# Substitutions in an antibody Fv against an NAD(P)-dependent oxidoreductase

The target, an NAD(P)-dependent oxidoreductase from Pseudomonadota: MELFRISGIYGPGRNLIERLRRGGYVAVAWDPPRYANRIHVDDLVEGVVAAIARPRPGRVVNLTDDLPSPHADYVRALARAAGAPDPLVLAPEEARRRLSPDYLAFFRANRRVSNRLLHRELLPRLRYPSFRAALPSLLAGGA

The starting Fv: VH: QVQLQQPGAELVQPGTSVRLSCKASGYTFTKGYMHWVKQRPGQGLEWIGEINPSKGKTNYNEKFKTKATLTVDKSSSTAYMQLSSLTSEDSAVYYCTREKKGSLALDYWGQGTLVTVSA VL: DIQMTQSPASLSASVGETVTITCRASGNTFFNLAWYQQKQGKSPQLLVYNVNRLADGVPSRFSGSESGTQYSLKINSLQPEDFGSYYCQHGNVGSHTFGSGTKLELK

Numbering is sequential along each chain. Binder residues carry VH or VL, and all others belong to the target.

In the starting model, VH meets a target helix bearing Glu94, Arg97 and Arg98, with VH Glu50 and VH Glu99 forming salt bridges to Arg98. VL reaches the loop around Gly24, the hydrophobic strand residues Val26, Leu88 and Leu90, and the helical Asp102 and Tyr103. All structures and outcomes here are computed predictions, untested by experiment.

## VH Tyr33Pro, VH Gly102Arg, VL Asn92Ile

This mutant is predicted to bind far worse than the starting design, which is kept. Before the change, VH Tyr33 in CDR-H1 hydrogen-bonds to Glu94, VH Gly102 in CDR-H3 pairs backbones with Arg97, and VL Asn92 in CDR-L3 bonds to the Gly24 backbone. The mutant cannot be placed reliably, so its contacts are unknown. An arginine beside Arg97 and Arg98 may be repelled, but any of the substitutions could be responsible.

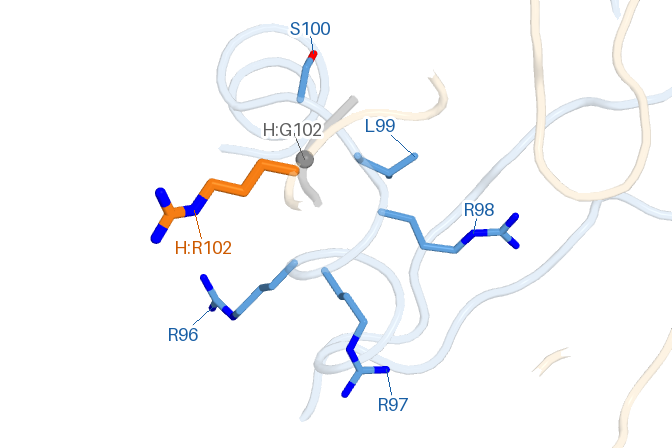
VH Gly102Arg laid onto the earlier pose near Arg97 and Arg98, with the old side chain gray, the new one orange and target residues blue. The close-ups each come from a single predicted structure, whose polar contacts are dashed; a bond that most other predictions lack is treated as absent in the text.

## VH Asn52Asp, VL Val93Pro, VL His96Phe

Together these substitutions are predicted to boost binding, and all are carried forward. In CDR-H2, VH Asp52 forms a salt bridge with Arg97, where asparagine has no steady contact. In CDR-L3, VL Pro93 keeps valine's packing against Val26, Leu88 and Leu90 and trades Arg98 for Leu99, while VL Phe96 only grazes Arg98. VH Lys57 also gains a salt bridge to Glu94. Better charge pairing is a plausible cause, though no substitution is tested alone.

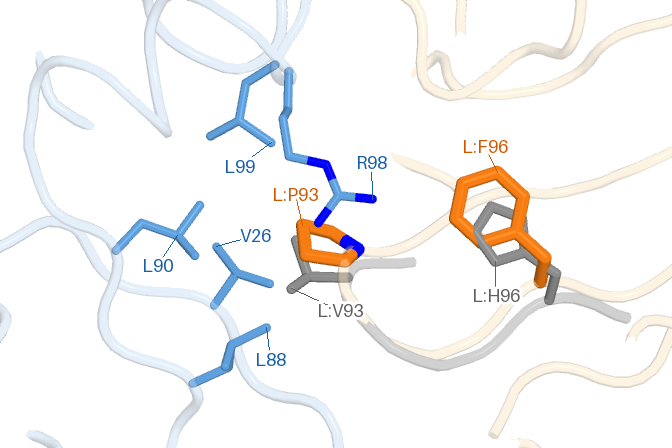
VL Val93Pro and VL His96Phe with Val26, Leu88, Leu90, Arg98 and Leu99.

## VL Asn50Tyr, VL Asn92Gln, VL Pro93Tyr

Predicted binding falls sharply relative to the best design so far, and the mutant is dropped. VL Asn50 in CDR-L2 only brushes Ser100 beforehand, whereas VL Asn92 bonds to Gly24 and VL Pro93 rests on the hydrophobic patch. Tyrosine may be too bulky to replace that proline, but no dependable pose is available to check.

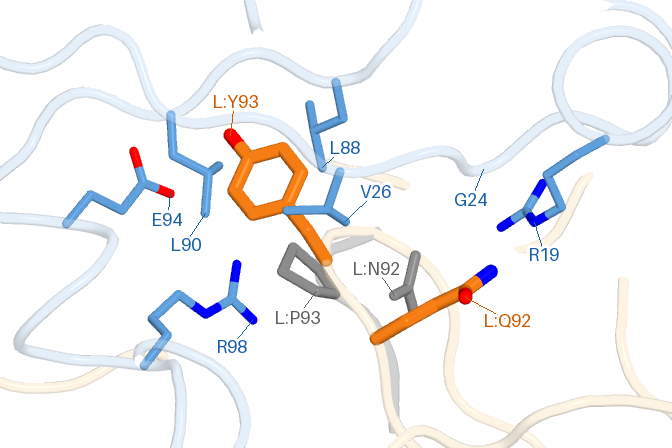
VL Pro93Tyr and VL Asn92Gln laid onto the earlier pose near Gly24, Val26, Leu88 and Leu90.

## VH His35Glu, VH Lys101Glu, VL Pro93Leu

This combination is predicted to diminish binding greatly and is set aside. It replaces VH His35 at the fringe of Arg98, VH Lys101 against Arg97, and the proline on the hydrophobic patch. The new contacts cannot be modelled with confidence. Acids might seem suited to these arginines, yet adding them does not guarantee a gain.

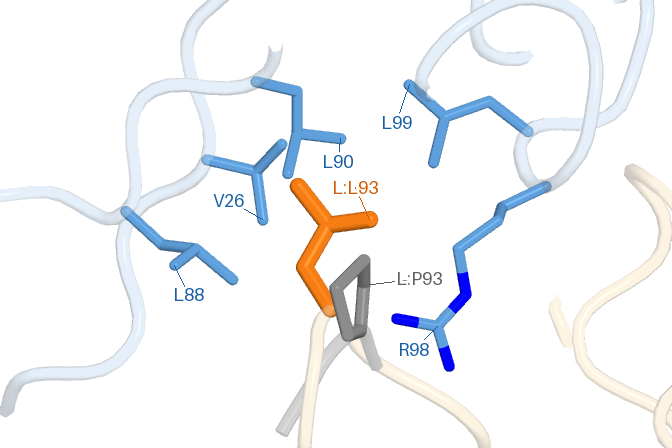
VL Pro93Leu laid onto the earlier pose near Val26, Leu88 and Leu90.

## VH Tyr33Gln, VH His35Tyr, VL Pro93Leu

The mutant is predicted to bind much worse, so the best design so far stands. It removes the VH Tyr33 ring from Glu94 and Arg98, enlarges VH position 35, and yields no trustworthy pose. VL Pro93Leu is shared with the previous mutant, which casts suspicion on it without isolating it.

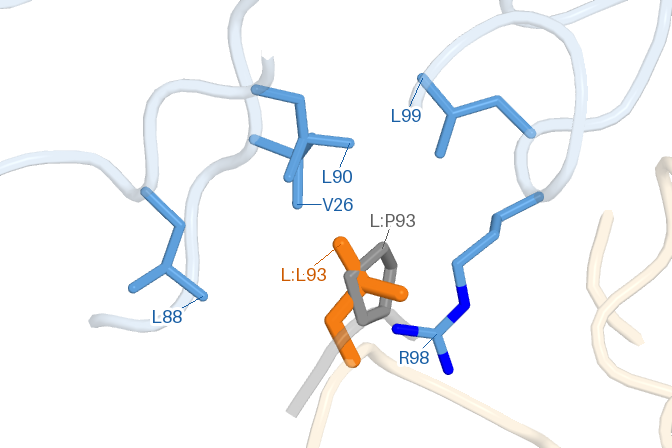
VL Pro93Leu with Val26, Leu88, Leu90, Arg98 and Leu99.

## VH Lys101Leu, VH Gly102Asp, VL Asn92Gln

A large loss of binding is predicted, and nothing is kept. The original CDR-H3 residues hold Arg97 through packing and a backbone hydrogen bond, while VL Asn92 holds Gly24. Glycine may allow a loop shape that aspartate disfavors, although the mutant's placement is too uncertain to tell.

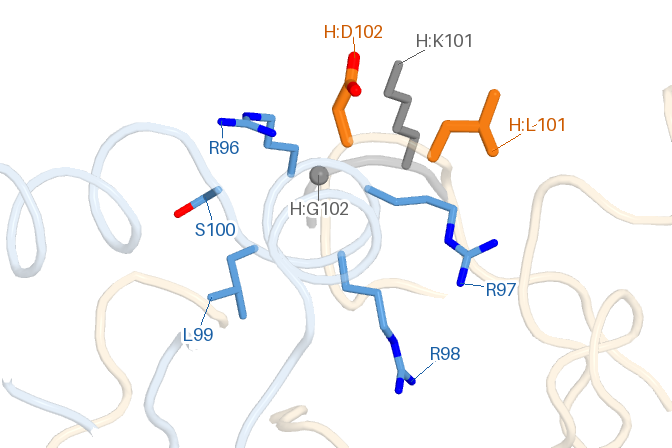
VH Gly102Asp and VH Lys101Leu laid onto the earlier pose near Arg96 to Ser100.

## VH Tyr33Leu, VL Phe30Asn, VL Phe31Glu

This mutant is predicted to bind better and becomes the best design so far. VH Leu33 stays against Arg98 but gives up Glu94. In CDR-L1, VL Asn30 retains packing with Tyr103, loses Phe106 and adds a hydrogen bond to the Gly24 backbone. VL Glu31 loses the phenylalanine's contact with Asp102.

The pose shifts: VL Asn28 now bonds to the backbones of Arg19 and Gly23, and VL Arg53 forms a salt bridge with Asp102. These polar gains appear to outweigh the losses, which include the VH Lys57 salt bridge and the contact between VL Pro93 and Val26.

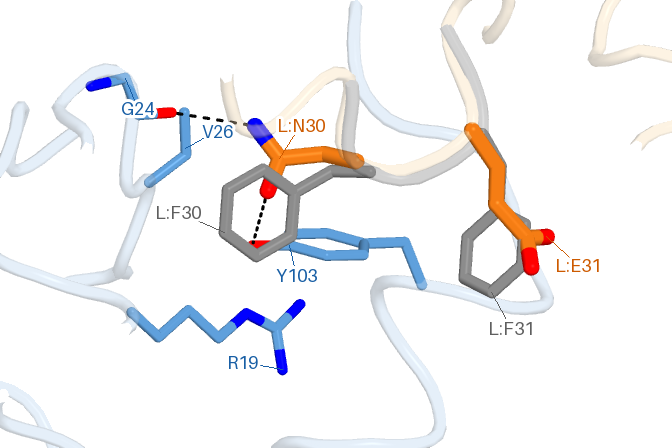
VL Phe30Asn and VL Phe31Glu near Arg19, Gly24, Val26 and Tyr103, with the old binder laid onto the new pose.

## VH Asp52Asn, VH Lys55Arg, VL Asn28Asp

Predicted binding is essentially unchanged, and the mutant is not adopted. VH Asn52 loses the salt bridge to Arg97, and VH Arg55 loses a marginal contact with Glu93. VL Asp28 exchanges hydrogen bonds to Arg19, Arg22 and Gly23 for salt bridges with Arg19 and Arg22. A gain on VL may offset a loss on VH.

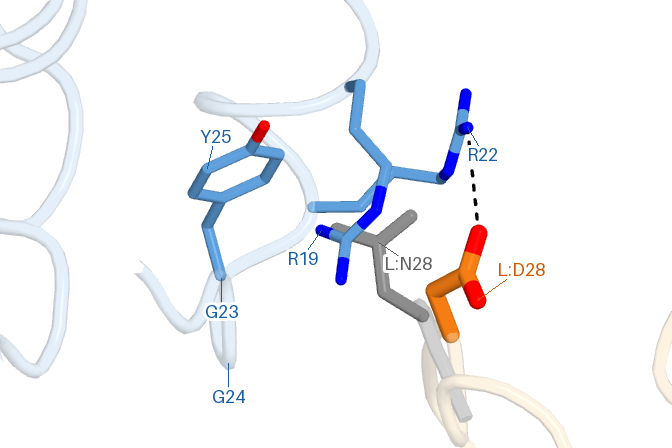
VL Asn28Asp with Arg19, Arg22 and Gly23.

## VH Leu33Ser, VH Gly102Asn, VL Asn92Leu

The mutant is predicted to bind about as well as the best design so far, which stays. VH Ser33 swaps packing against Arg98 for a hydrogen bond to Arg97. VH Asn102 preserves the backbone pairing with Arg97 and adds bonds to the backbones of Arg96, Arg97 and Leu99. VL Leu92 gives up Gly24 to lie against Leu88. Glycine is thus replaceable at VH 102 in this setting, though the added hydrogen bonds bring no net gain.

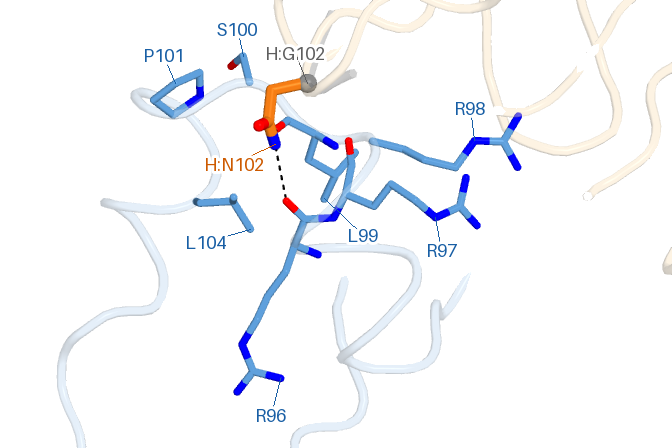
VH Gly102Asn with Arg96, Arg97, Arg98 and Leu99.

## VH Ser54His, VL Asn32Ser, VL Arg53Lys

These substitutions are predicted to boost binding and are carried forward. Neither VH His54 nor VL Ser32 contacts the target steadily, and VL Lys53 in CDR-L2 simply keeps the salt bridge to Asp102, so their own contacts do not explain the result. The effect may be indirect: VL Asn28 gains a hydrogen bond to Arg19 and packing with Tyr25, and framework VL Ile2 settles against Gly24, while VL Asn92 loses its bond there.

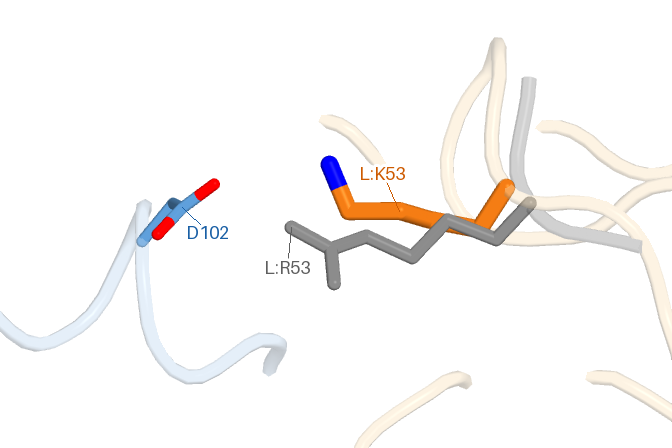
VL Arg53Lys with Asp102.

## VH Leu33Gln, VH Gly102Trp, VL Pro93Asn

This mutant is predicted to bind far worse and is discarded. VH Gln33 hydrogen-bonds to Arg97, VH Trp102 keeps the backbone pairing and lies against Arg97 and Pro101, and VL Asn93 bonds to Glu94 but leaves Arg98. Meanwhile, the salt bridges from VH Asp52 to Arg97 and from VL Lys53 to Asp102 disappear. Accommodating the new side chains may cost more than their contacts return.

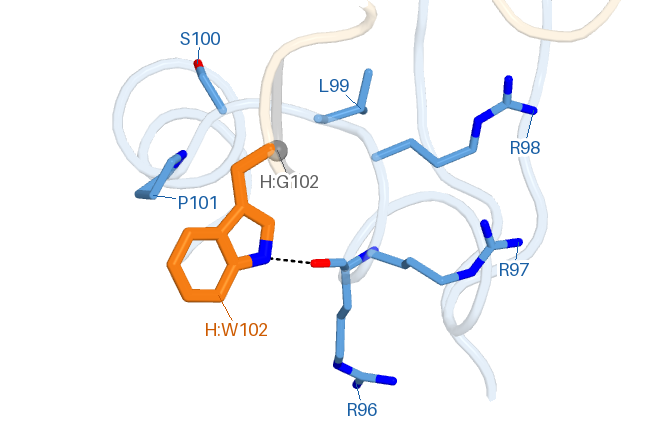
VH Gly102Trp with Arg96, Arg97 and Pro101.

## VH Asp52Glu, VL Asn28Ile, VL Asn92Val

The set is predicted to diminish binding and is not kept. VH Glu52 loses the Arg97 salt bridge despite retaining the charge, suggesting that length matters. VL Ile28, whose side chain cannot hydrogen-bond, lets go of Arg19, Gly23 and Tyr25, and nearby VL Asn30 loses its bonds to the Gly24 and Val26 backbones. New packing of VL Val92 against Val26 apparently does not compensate.

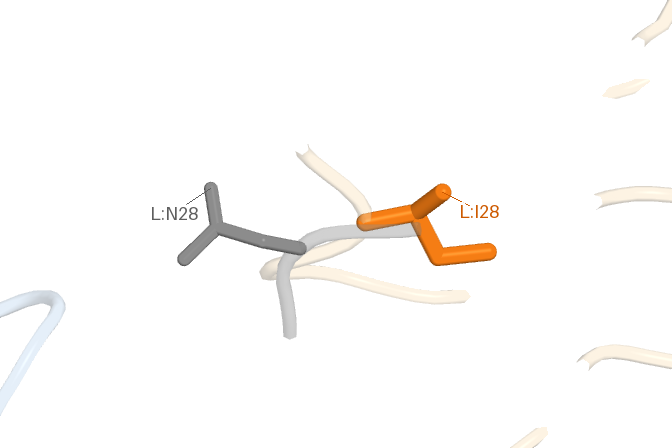
VL Asn28Ile, with the old binder laid onto the new pose and no target residue close enough to draw.

## VH Lys31Asp, VL Asn30Phe, VL Glu31His

Weaker binding is predicted, leaving the best design so far in place. VH Asp31 loses the hydrogen bond that the lysine's backbone makes to Arg97. VL Phe30 packs against Tyr103 and Phe106 but forfeits bonds to Gly24, Val26 and Tyr103. VL His31 replaces an acid close to Asp102 and hydrogen-bonds to that residue, which looks favorable. However, the pose shifts and VL Asn28 loses its bonds to Arg19, so the weakened CDR-L1 network may dominate.

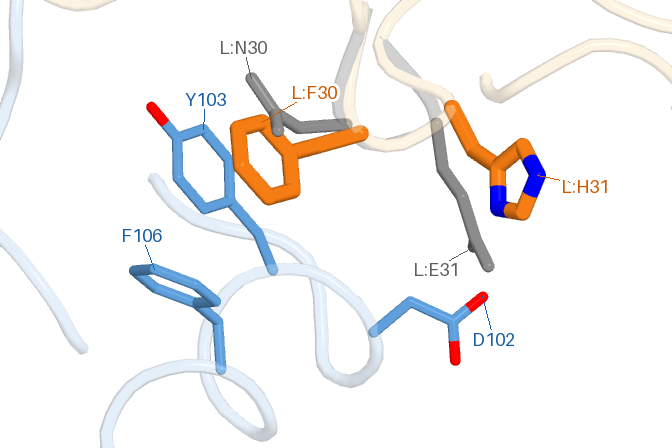
VL Asn30Phe and VL Glu31His near Asp102, Tyr103 and Phe106, with the old binder laid onto the new pose.

## VH Gly32Lys, VL Asn28Tyr, VL Asn92Asp

The mutant is predicted to bind worse and is dropped. VH position 32 and VL position 92 make at most glancing contact before or after. VL Tyr28 still leans on Arg19 but lacks asparagine's hydrogen bonds, and VL Asn30 releases Val26. Disruption of CDR-L1 is again a likely cause.

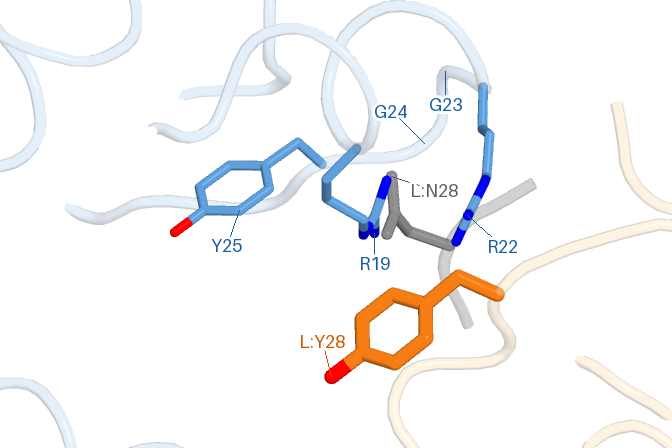
VL Asn28Tyr with Arg19, Gly23 and Tyr25.

## VH Gly32Asp, VH Asp52Trp, VH Lys101Arg

These substitutions are predicted to diminish binding severely and are not retained. VH Gly32 and VH Lys101 only skim Arg97, whereas VH Asp52 forms a salt bridge that tryptophan cannot. Since a mutant with asparagine there holds level, bulk or the accompanying changes may also matter. No reliable pose emerges to settle this.

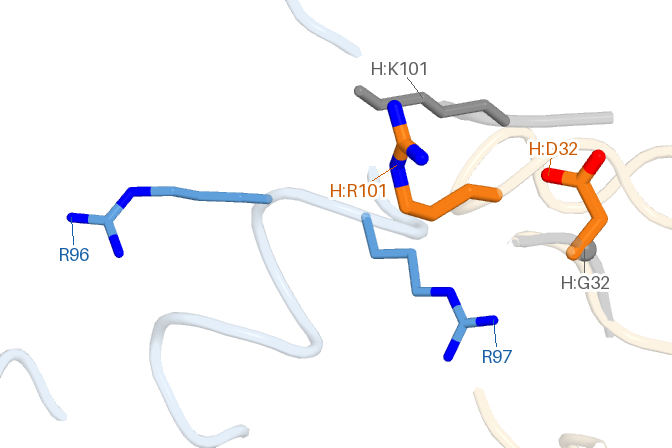
VH Lys101Arg and VH Gly32Asp laid onto the earlier pose near Arg96 and Arg97.

## The final design and what the target favors

The best design overall: VH: QVQLQQPGAELVQPGTSVRLSCKASGYTFTKGLMHWVKQRPGQGLEWIGEIDPHKGKTNYNEKFKTKATLTVDKSSSTAYMQLSSLTSEDSAVYYCTREKKGSLALDYWGQGTLVTVSA VL: DIQMTQSPASLSASVGETVTITCRASGNTNESLAWYQQKQGKSPQLLVYNVNKLADGVPSRFSGSESGTQYSLKINSLQPEDFGSYYCQHGNPGSFTFGSGTKLELK

It carries VH Tyr33Leu, VH Asn52Asp and VH Ser54His, with VL Phe30Asn, VL Phe31Glu, VL Asn32Ser, VL Arg53Lys, VL Val93Pro and VL His96Phe. It is predicted to bind far better than the start, with moderate confidence in the modelled interface.

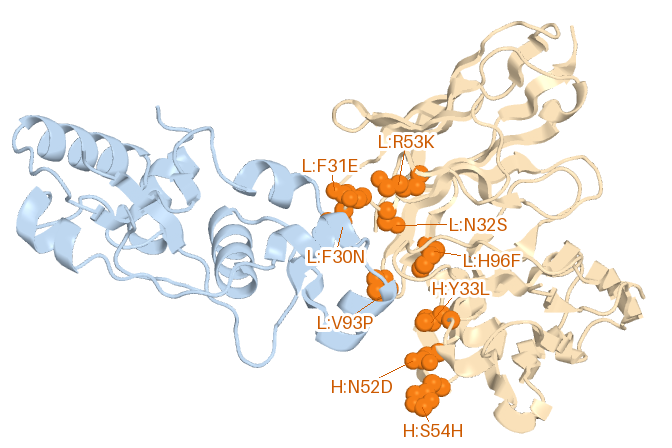
The final complex, with the target pale blue, the binder pale orange and side chains that differ from the start as orange spheres.

Because substitutions come in groups, preferences at single positions are inferences. Around Arg97 and Arg98, the predictions favor well-placed acids: VH Asp52, alongside the unvaried VH Glu50 and VH Glu99. VH Leu33 supplies packing, and VH Gly102 and VH Ser103 pair with the target backbone. Serine at VH 33 and asparagine at VH 102 appear tolerated.

On VL, the predictions favor small polar side chains facing Arg19 through Val26, namely asparagine or possibly aspartate at VL 28 and asparagine at VL 30. They also favor a compact proline at VL 93 against Leu90 and a positive charge at VL 53 opposite Asp102.

The choices to avoid appear only in mutants predicted to bind worse: large hydrophobic residues at VL 28; tyrosine, leucine or asparagine at VL 93; proline or glutamine at VH 33; larger side chains at VH 52; charged or very bulky residues at VH 102; and the tested replacements for VH Lys101.